# A minibinder for a CopC domain-containing protein

The target is a CopC domain-containing protein from Alphaproteobacteria.

Target sequence: MLRFRNALITAAAASLAIAAPAFAHPKLVSATPAAGATVSGPTQISLTFSETLMPQMSGLDLAMTGMPGMAHHAPMNVTGFKTSVSGDGKTLVAALPRALPAGTYDANWHVVSTDTHRVEGHLTFTVK

Starting binder sequence: RIQRIIQRLQQQQQQIQRHQRELRRMRRQTQRQIKQIKKKMRKRKNKKEREEDRMEMMMLRAFFKAVRKQQRRLQRQQQRQQRLLLLLLLLR

All structures and outcomes here are model predictions, and none comes from an experiment.

## The target's strands and neighboring loops

What happens when the binder takes M26V and Q33E? In its first helix, M26 rests against the target's V112 and T116, while Q33 hydrogen-bonds to the backbone of the target's Q56. The variant is a poorer predicted binder, so the start remains the working design. V26 contacts the target's V112 and R118 but no longer packs against T116, and E33 only grazes Q56. Valine's shorter reach may matter, though either mutation could be responsible.

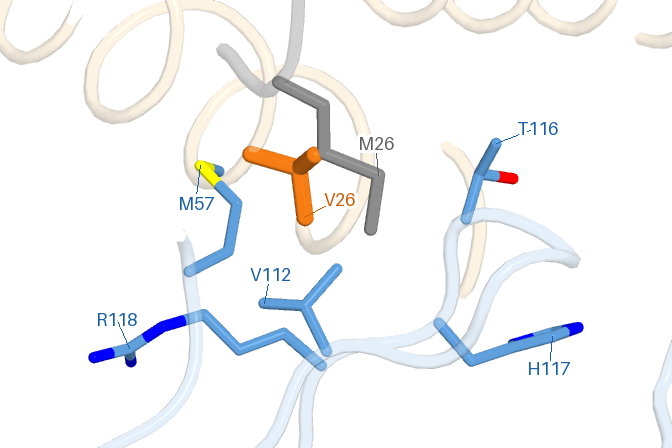
M26V near the target's V112, T116 and R118, with the old side chain gray, the new one orange and target residues blue. These views use one predicted model apiece and draw its polar contacts as dashes; the text counts only contacts that most of the models share.

How do T30S and E56L fare? The binder's T30 brushes the target's M57, and its E56, in the second helix, brushes the target's Q56. The calculation disfavors the pair. L56 meets Q56 through packing and a backbone hydrogen bond, but the binder's Q33 loses its own bond there. Leucine may be an awkward neighbor for this polar residue.

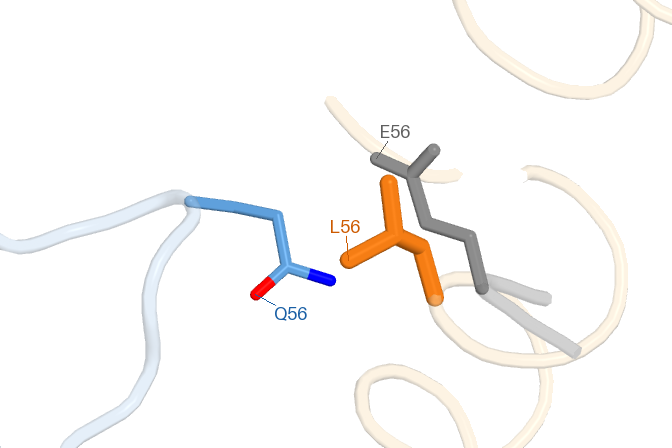
E56L beside the target's Q56.

What do E22D and F63A do? The binder's E22 has only a glancing contact with the target's R118, whereas F63, in the second helix, lies against the target's M54, M57, V112, T114 and T116. This variant is a much poorer predicted binder and has no reliable placement on the target. Removing the aromatic ring probably leaves this largely nonpolar patch unfilled, although E22D is not tested separately.

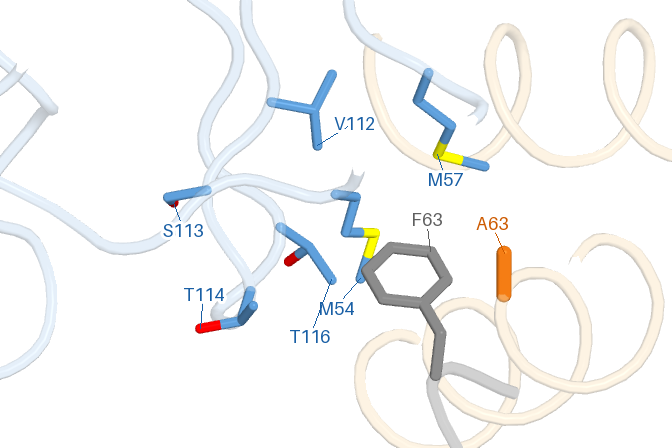
F63A among the target's M54, M57, V112, T114 and T116.

What about F63M, R73M and L87M together? The binder's F63 covers that same patch, R73 has no lasting target contact, and L87 leans on the target's L8. The calculation strongly disfavors the combination and cannot place it with confidence. Methionine is hydrophobic, but its flexible chain may be no substitute for a broad, flat ring.

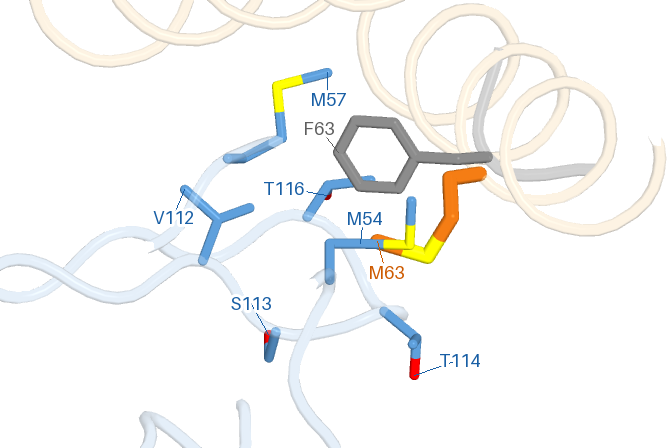
F63M, laid onto the working design's pose, near the target's M54, M57, V112 and T116.

Where do L9M, L60A and A66H lead? The binder's L9 touches the target's L16, L60 touches the target's Q56, and A66 sits at the edge of the target's T114 and T116. The result is a far poorer predicted binder, with no dependable pose. Alanine could remove useful packing, or histidine could crowd the threonines, but the trial cannot distinguish these possibilities.

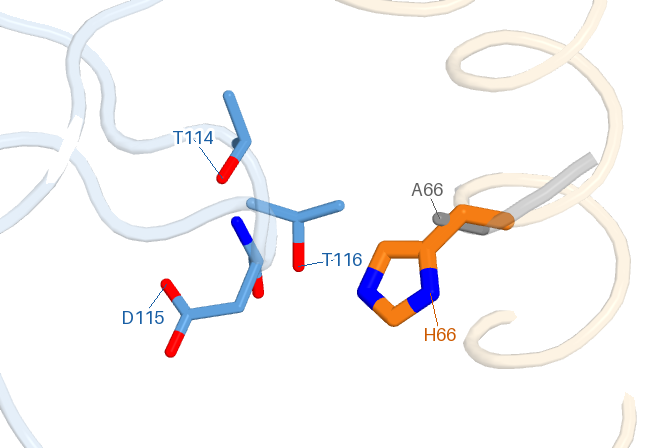
A66H, laid onto the working design's pose, beside the target's T114, D115 and T116.

## The target's N-terminal helix

How does the binder respond to E56F and L91F? Its E56 skims the target's Q56, and L91, near the end of the second helix, packs against the target's F4 and L8. The pair is disfavored by the calculation. F56 makes a backbone hydrogen bond to Q56, while F91 trades L8 for contacts with the target's M1 and R5 and keeps F4. Either ring may fit its site less well than the residue it replaces.

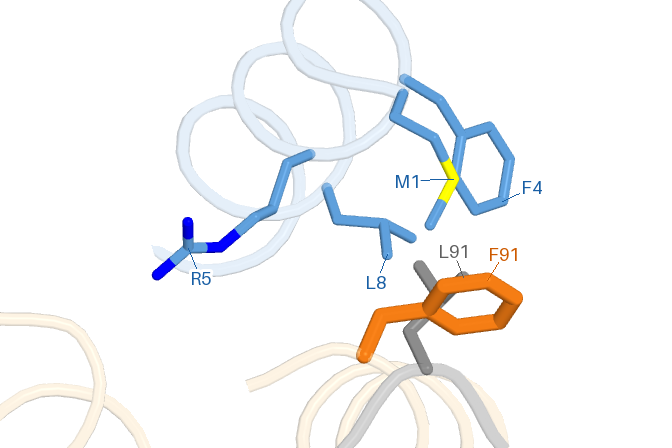
L91F with the target's M1, F4, R5 and L8.

What comes of R8A, Q12L and Q81V? The binder's R8 and Q12 both lie against the target's L16, and Q81 hydrogen-bonds to the side chain and backbone of the target's S15. Predicted binding is about the same, and the mutations are not kept. A8 still touches L16, L12 extends to the target's A19 and F23, and V81 loses S15. Added nonpolar packing may offset the lost bonds, or neither may matter much.

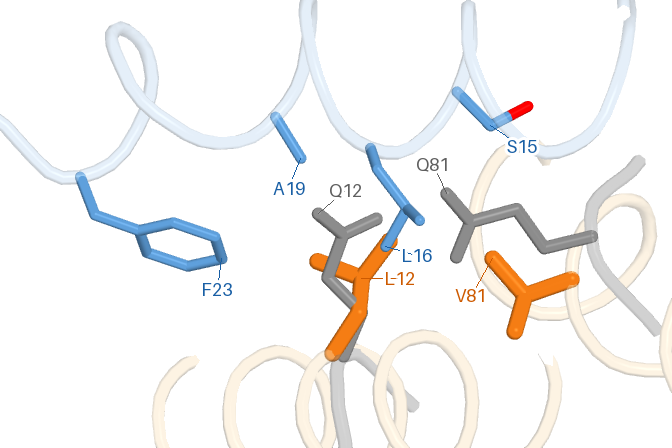
Q12L and Q81V near the target's S15, L16, A19 and F23.

And Q12L paired with Q29E? The binder's Q12 contacts the target's L16, and Q29 contacts the target's M57. The calculation has no real preference, so the working design stands. L12 adds the target's A19, while the binder's Q77 lets go of it, and E29 stays against M57. The packing seems to be redistributed with little net gain.

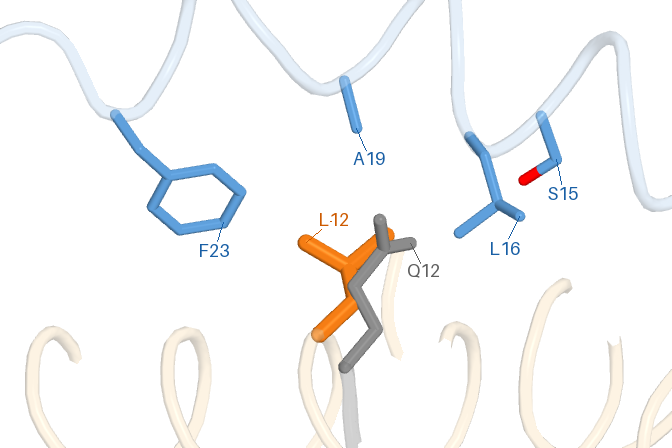
Q12L beside the target's L16 and A19.

## The target's Q56 loop and S15

What is the effect of Q29W, Q33H and M59V? The binder's Q29 rests on the target's M57, Q33 bonds to the backbone of the target's Q56, and M59 packs against the target's M54. Together they give a poorer predicted binder. W29 spans Q56 and M57 and V59 retains M54, but H33 has no steady partner. The bulky tryptophan may displace its neighbor, though no mutation is isolated.

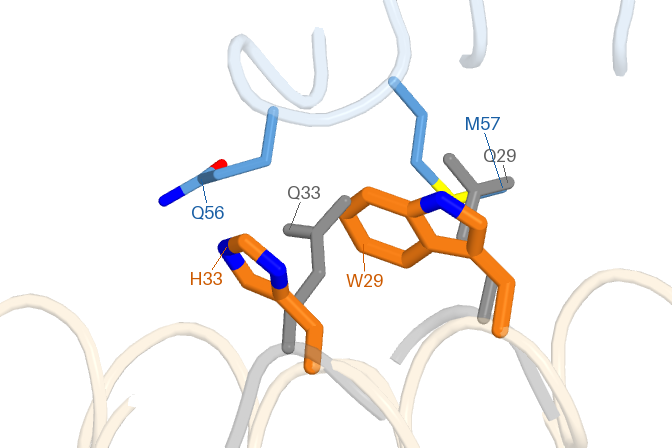
Q29W and Q33H next to the target's Q56 and M57.

How do E49N and R80Q compare? The binder's E49 makes no consistent target contact, and R80 just reaches the target's S15. The variant is neither favored nor disfavored, and it is not retained. Neither new residue holds on to the target, which suggests that these charges contribute little.

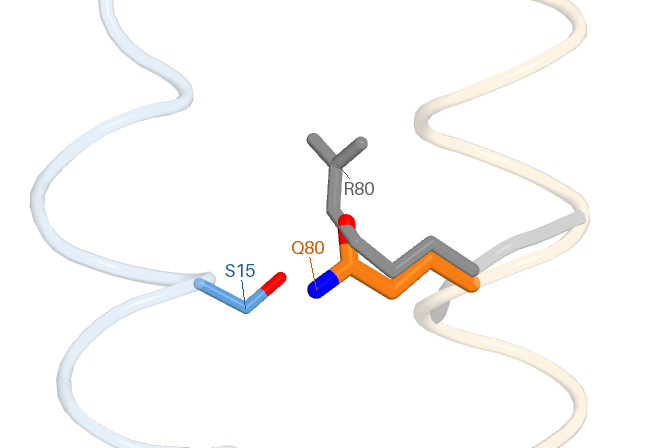
R80Q near the target's S15.

## The target's helix and the patch around V112

What follows from I2L with F63M? The binder's I2 packs against the target's R5 and I9, and F63 occupies the patch between the target's M54, M57 and V112. The calculation heavily disfavors this variant and finds no trustworthy pose. F63M has now given this result with different partners, making loss of the ring the likeliest cause.

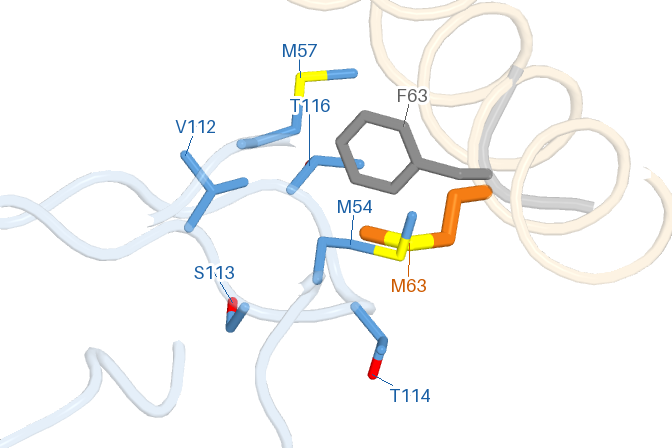
F63M, laid onto the working design's pose, with the target's M54, M57, V112 and T114.

What do E22S, L87Y and L91N bring? The binder's E22 grazes the target's R118, L87 touches the target's L8, and L91 touches both the target's F4 and L8. This is a poorer predicted binder. Y87 keeps L8, but N91 disengages, and the binder's Q81 and L84 lose their hold on the target's S15 and A11. Polar asparagine probably suits this hydrophobic face badly, and the end of the helix may loosen as a result.

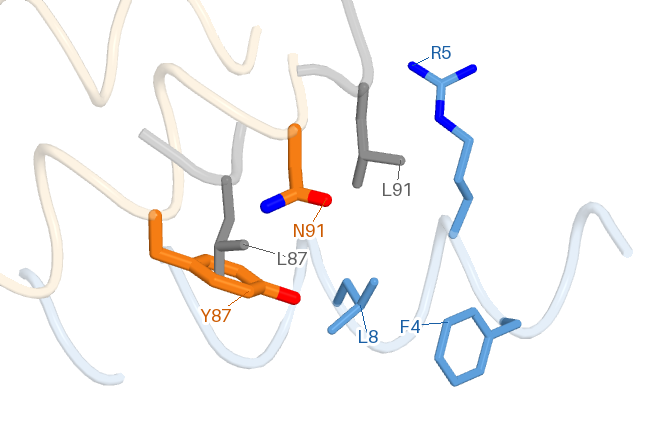
L91N and L87Y by the target's F4, R5 and L8.

What happens with Q12R, Q33F and A66V? The binder's Q12 lies on the target's L16, Q33 bonds to the backbone of the target's Q56, and A66 brushes the target's T114 and T116. Predicted binding hardly changes, and the working design stays. R12 keeps L16, F33 packs against the target's Q56 and M57, and V66 meets T116. The hydrogen bond from position 33 thus appears replaceable.

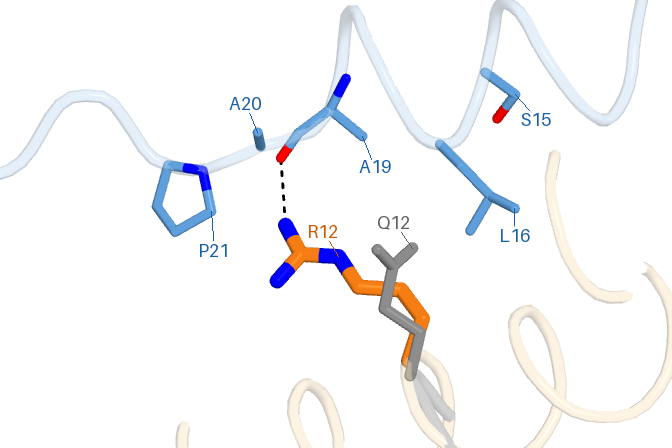
Q12R near the target's S15, L16 and A19.

How does the pairing of M26A and Q33P turn out? The binder's M26 covers the target's V112 and T116, and Q33 holds the backbone of the target's Q56. The variant is strongly disfavored, with no confidently modelled complex. Alanine removes most of a packing side chain, while proline tends to kink a helix by breaking its backbone hydrogen bonding. Either could account for the result.

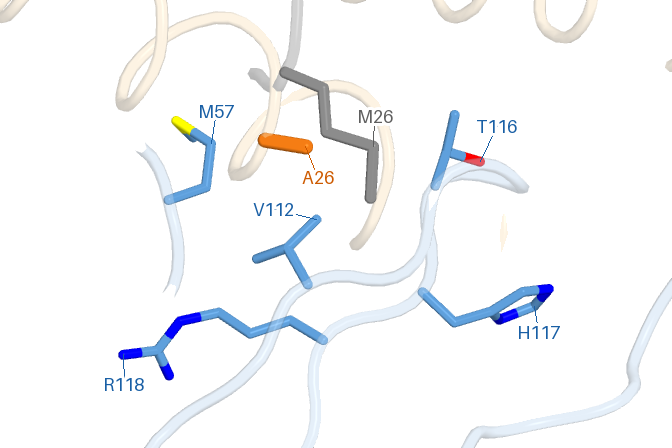
M26A beside the target's V112, T116 and R118.

## Around the target's F23, Q56 and T116

What about Q15E with Q29E? In the binder's first helix, Q15 has no stable target contact and Q29 packs against the target's M57. The variant is a better predicted binder and becomes the working design. E15 now touches the target's F23, and E29 keeps M57. Q29E brought no gain alongside Q12L, which hints at a role for E15, but neither mutation is tested alone and the contacts do not explain why the added charge would help.

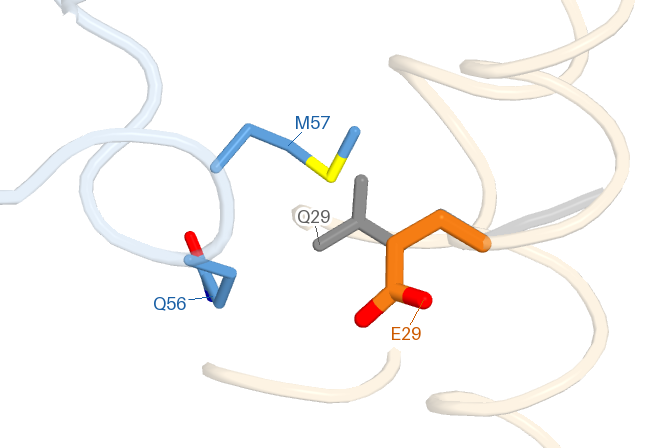
Q29E next to the target's Q56 and M57.

What do E29D and Q33I do to this working design? The binder's E29 rests on the target's M57, and Q33 bonds to the backbone of the target's Q56. The calculation finds the two designs about equal, so neither mutation is adopted. D29 and I33 only skim the loop, while the binder's E56 gains a hydrogen bond to Q56 that may compensate.

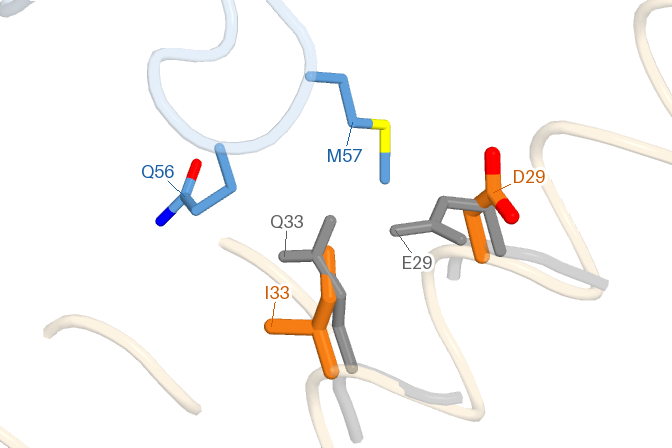
Q33I and E29D beside the target's Q56 and M57.

How do I5V and E56Y fare? The binder's I5 lightly touches the target's I9 and A12, and E56 packs against the target's Q56. The outcome is a much poorer predicted binder. V5 remains peripheral, Y56 makes a backbone hydrogen bond to Q56, and the binder's Q12 loses its bond to the backbone of the target's L16. These shifts do not explain so large a drop, but tyrosine joins leucine and phenylalanine as bulky residues at position 56 in disfavored variants.

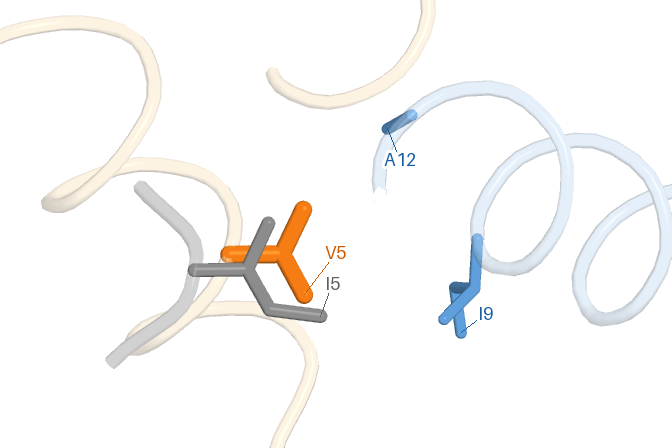
I5V near the target's I9 and A12.

What results from Q12L, M26V and Q81V? In the working design, Q12 bonds to the backbone of the target's L16, M26 spans the target's V112, T116, H117 and R118, and Q81 bonds to the target's S15. The calculation disfavors this set by a wide margin. L12 packs against the target's L16, A19 and F23, V81 loses S15, and V26 no longer packs against T116 or H117. Q12L and Q81V were tolerated together in the starting background, so the shorter side chain at 26 is the main suspect.

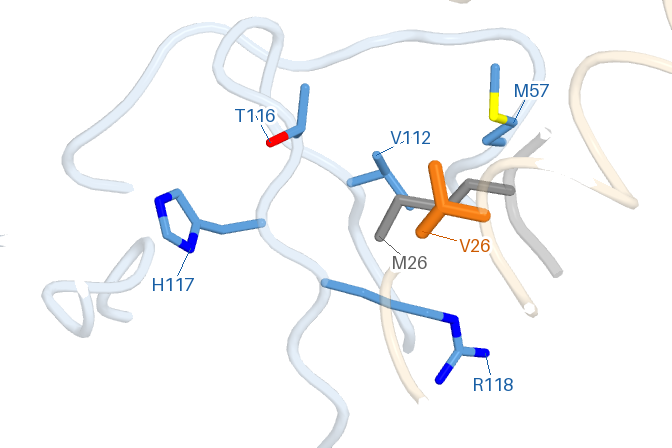
M26V with the target's V112, T116, H117 and R118.

Where do H19R, E56N and R80Q take the design? The binder's H19 bonds to the backbone of the target's T116 and packs against H117 beside it, E56 lies against the target's Q56, and R80 grazes the target's S15. The calculation favors this variant, which becomes the working design. R19 hydrogen-bonds to both the backbone and side chain of T116, N56 bonds to Q56, and Q80 has no steady contact. Arginine's reach and asparagine's compact amide plausibly suit these polar partners, though they cannot be credited separately.

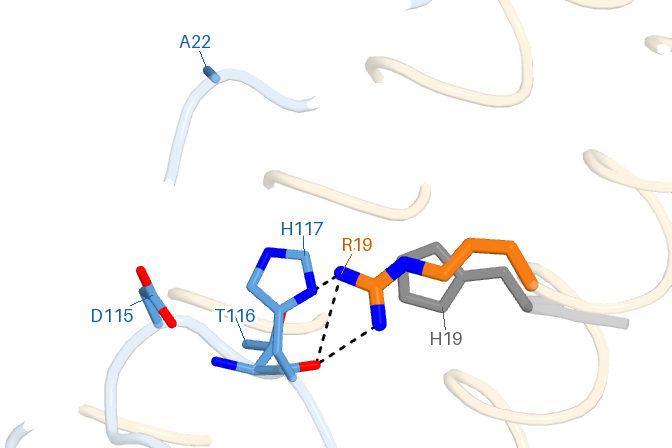
H19R beside the target's D115, T116 and H117.

## What this target wants from a binder

The best design carries Q15E, H19R, Q29E, E56N and R80Q. It is a far better predicted binder than the start, and its interface is modelled with confidence.

Final binder sequence: RIQRIIQRLQQQQQEIQRRQRELRRMRRETQRQIKQIKKKMRKRKNKKEREEDRMNMMMLRAFFKAVRKQQRRLQRQQQQQQRLLLLLLLLR

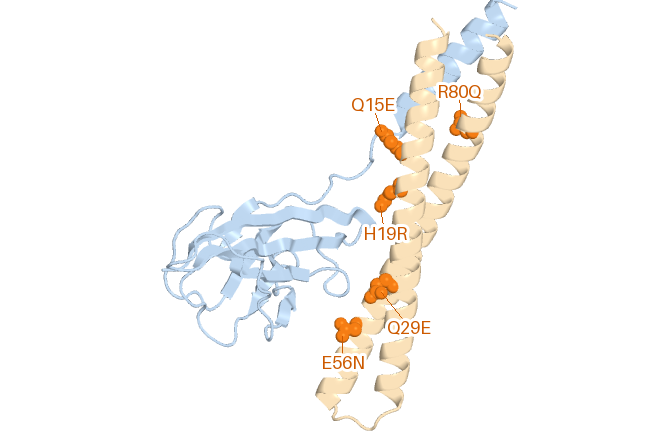
The whole final complex, with the target pale blue, the binder pale orange and the side chains that differ from the start shown as orange spheres.

The predictions favor a hydrophobic center. The binder's F63 supplies an aromatic ring for the target's M54, M57 and V112, and M26 supplies a long, flexible side chain across the target's V112 and T116. Every variant that replaces either is disfavored, though always alongside other mutations.

Around that center, they favor polar partners: arginine at binder position 19 for the target's T116, and asparagine at 56 for the target's Q56. Glutamates at binder positions 15 and 29 are favored as a pair, although E15 has no steady contact in the final model. Along the target's N-terminal helix, the favored designs keep aliphatic side chains at binder positions 2, 5, 9, 84, 87, 88 and 91. Binder positions 12, 33 and 81 appear more forgiving.

The predictions argue against removing the ring at binder position 63, shortening 26, placing a bulky hydrophobic or aromatic residue at 56, replacing L91 with asparagine or phenylalanine, and putting proline within the first helix.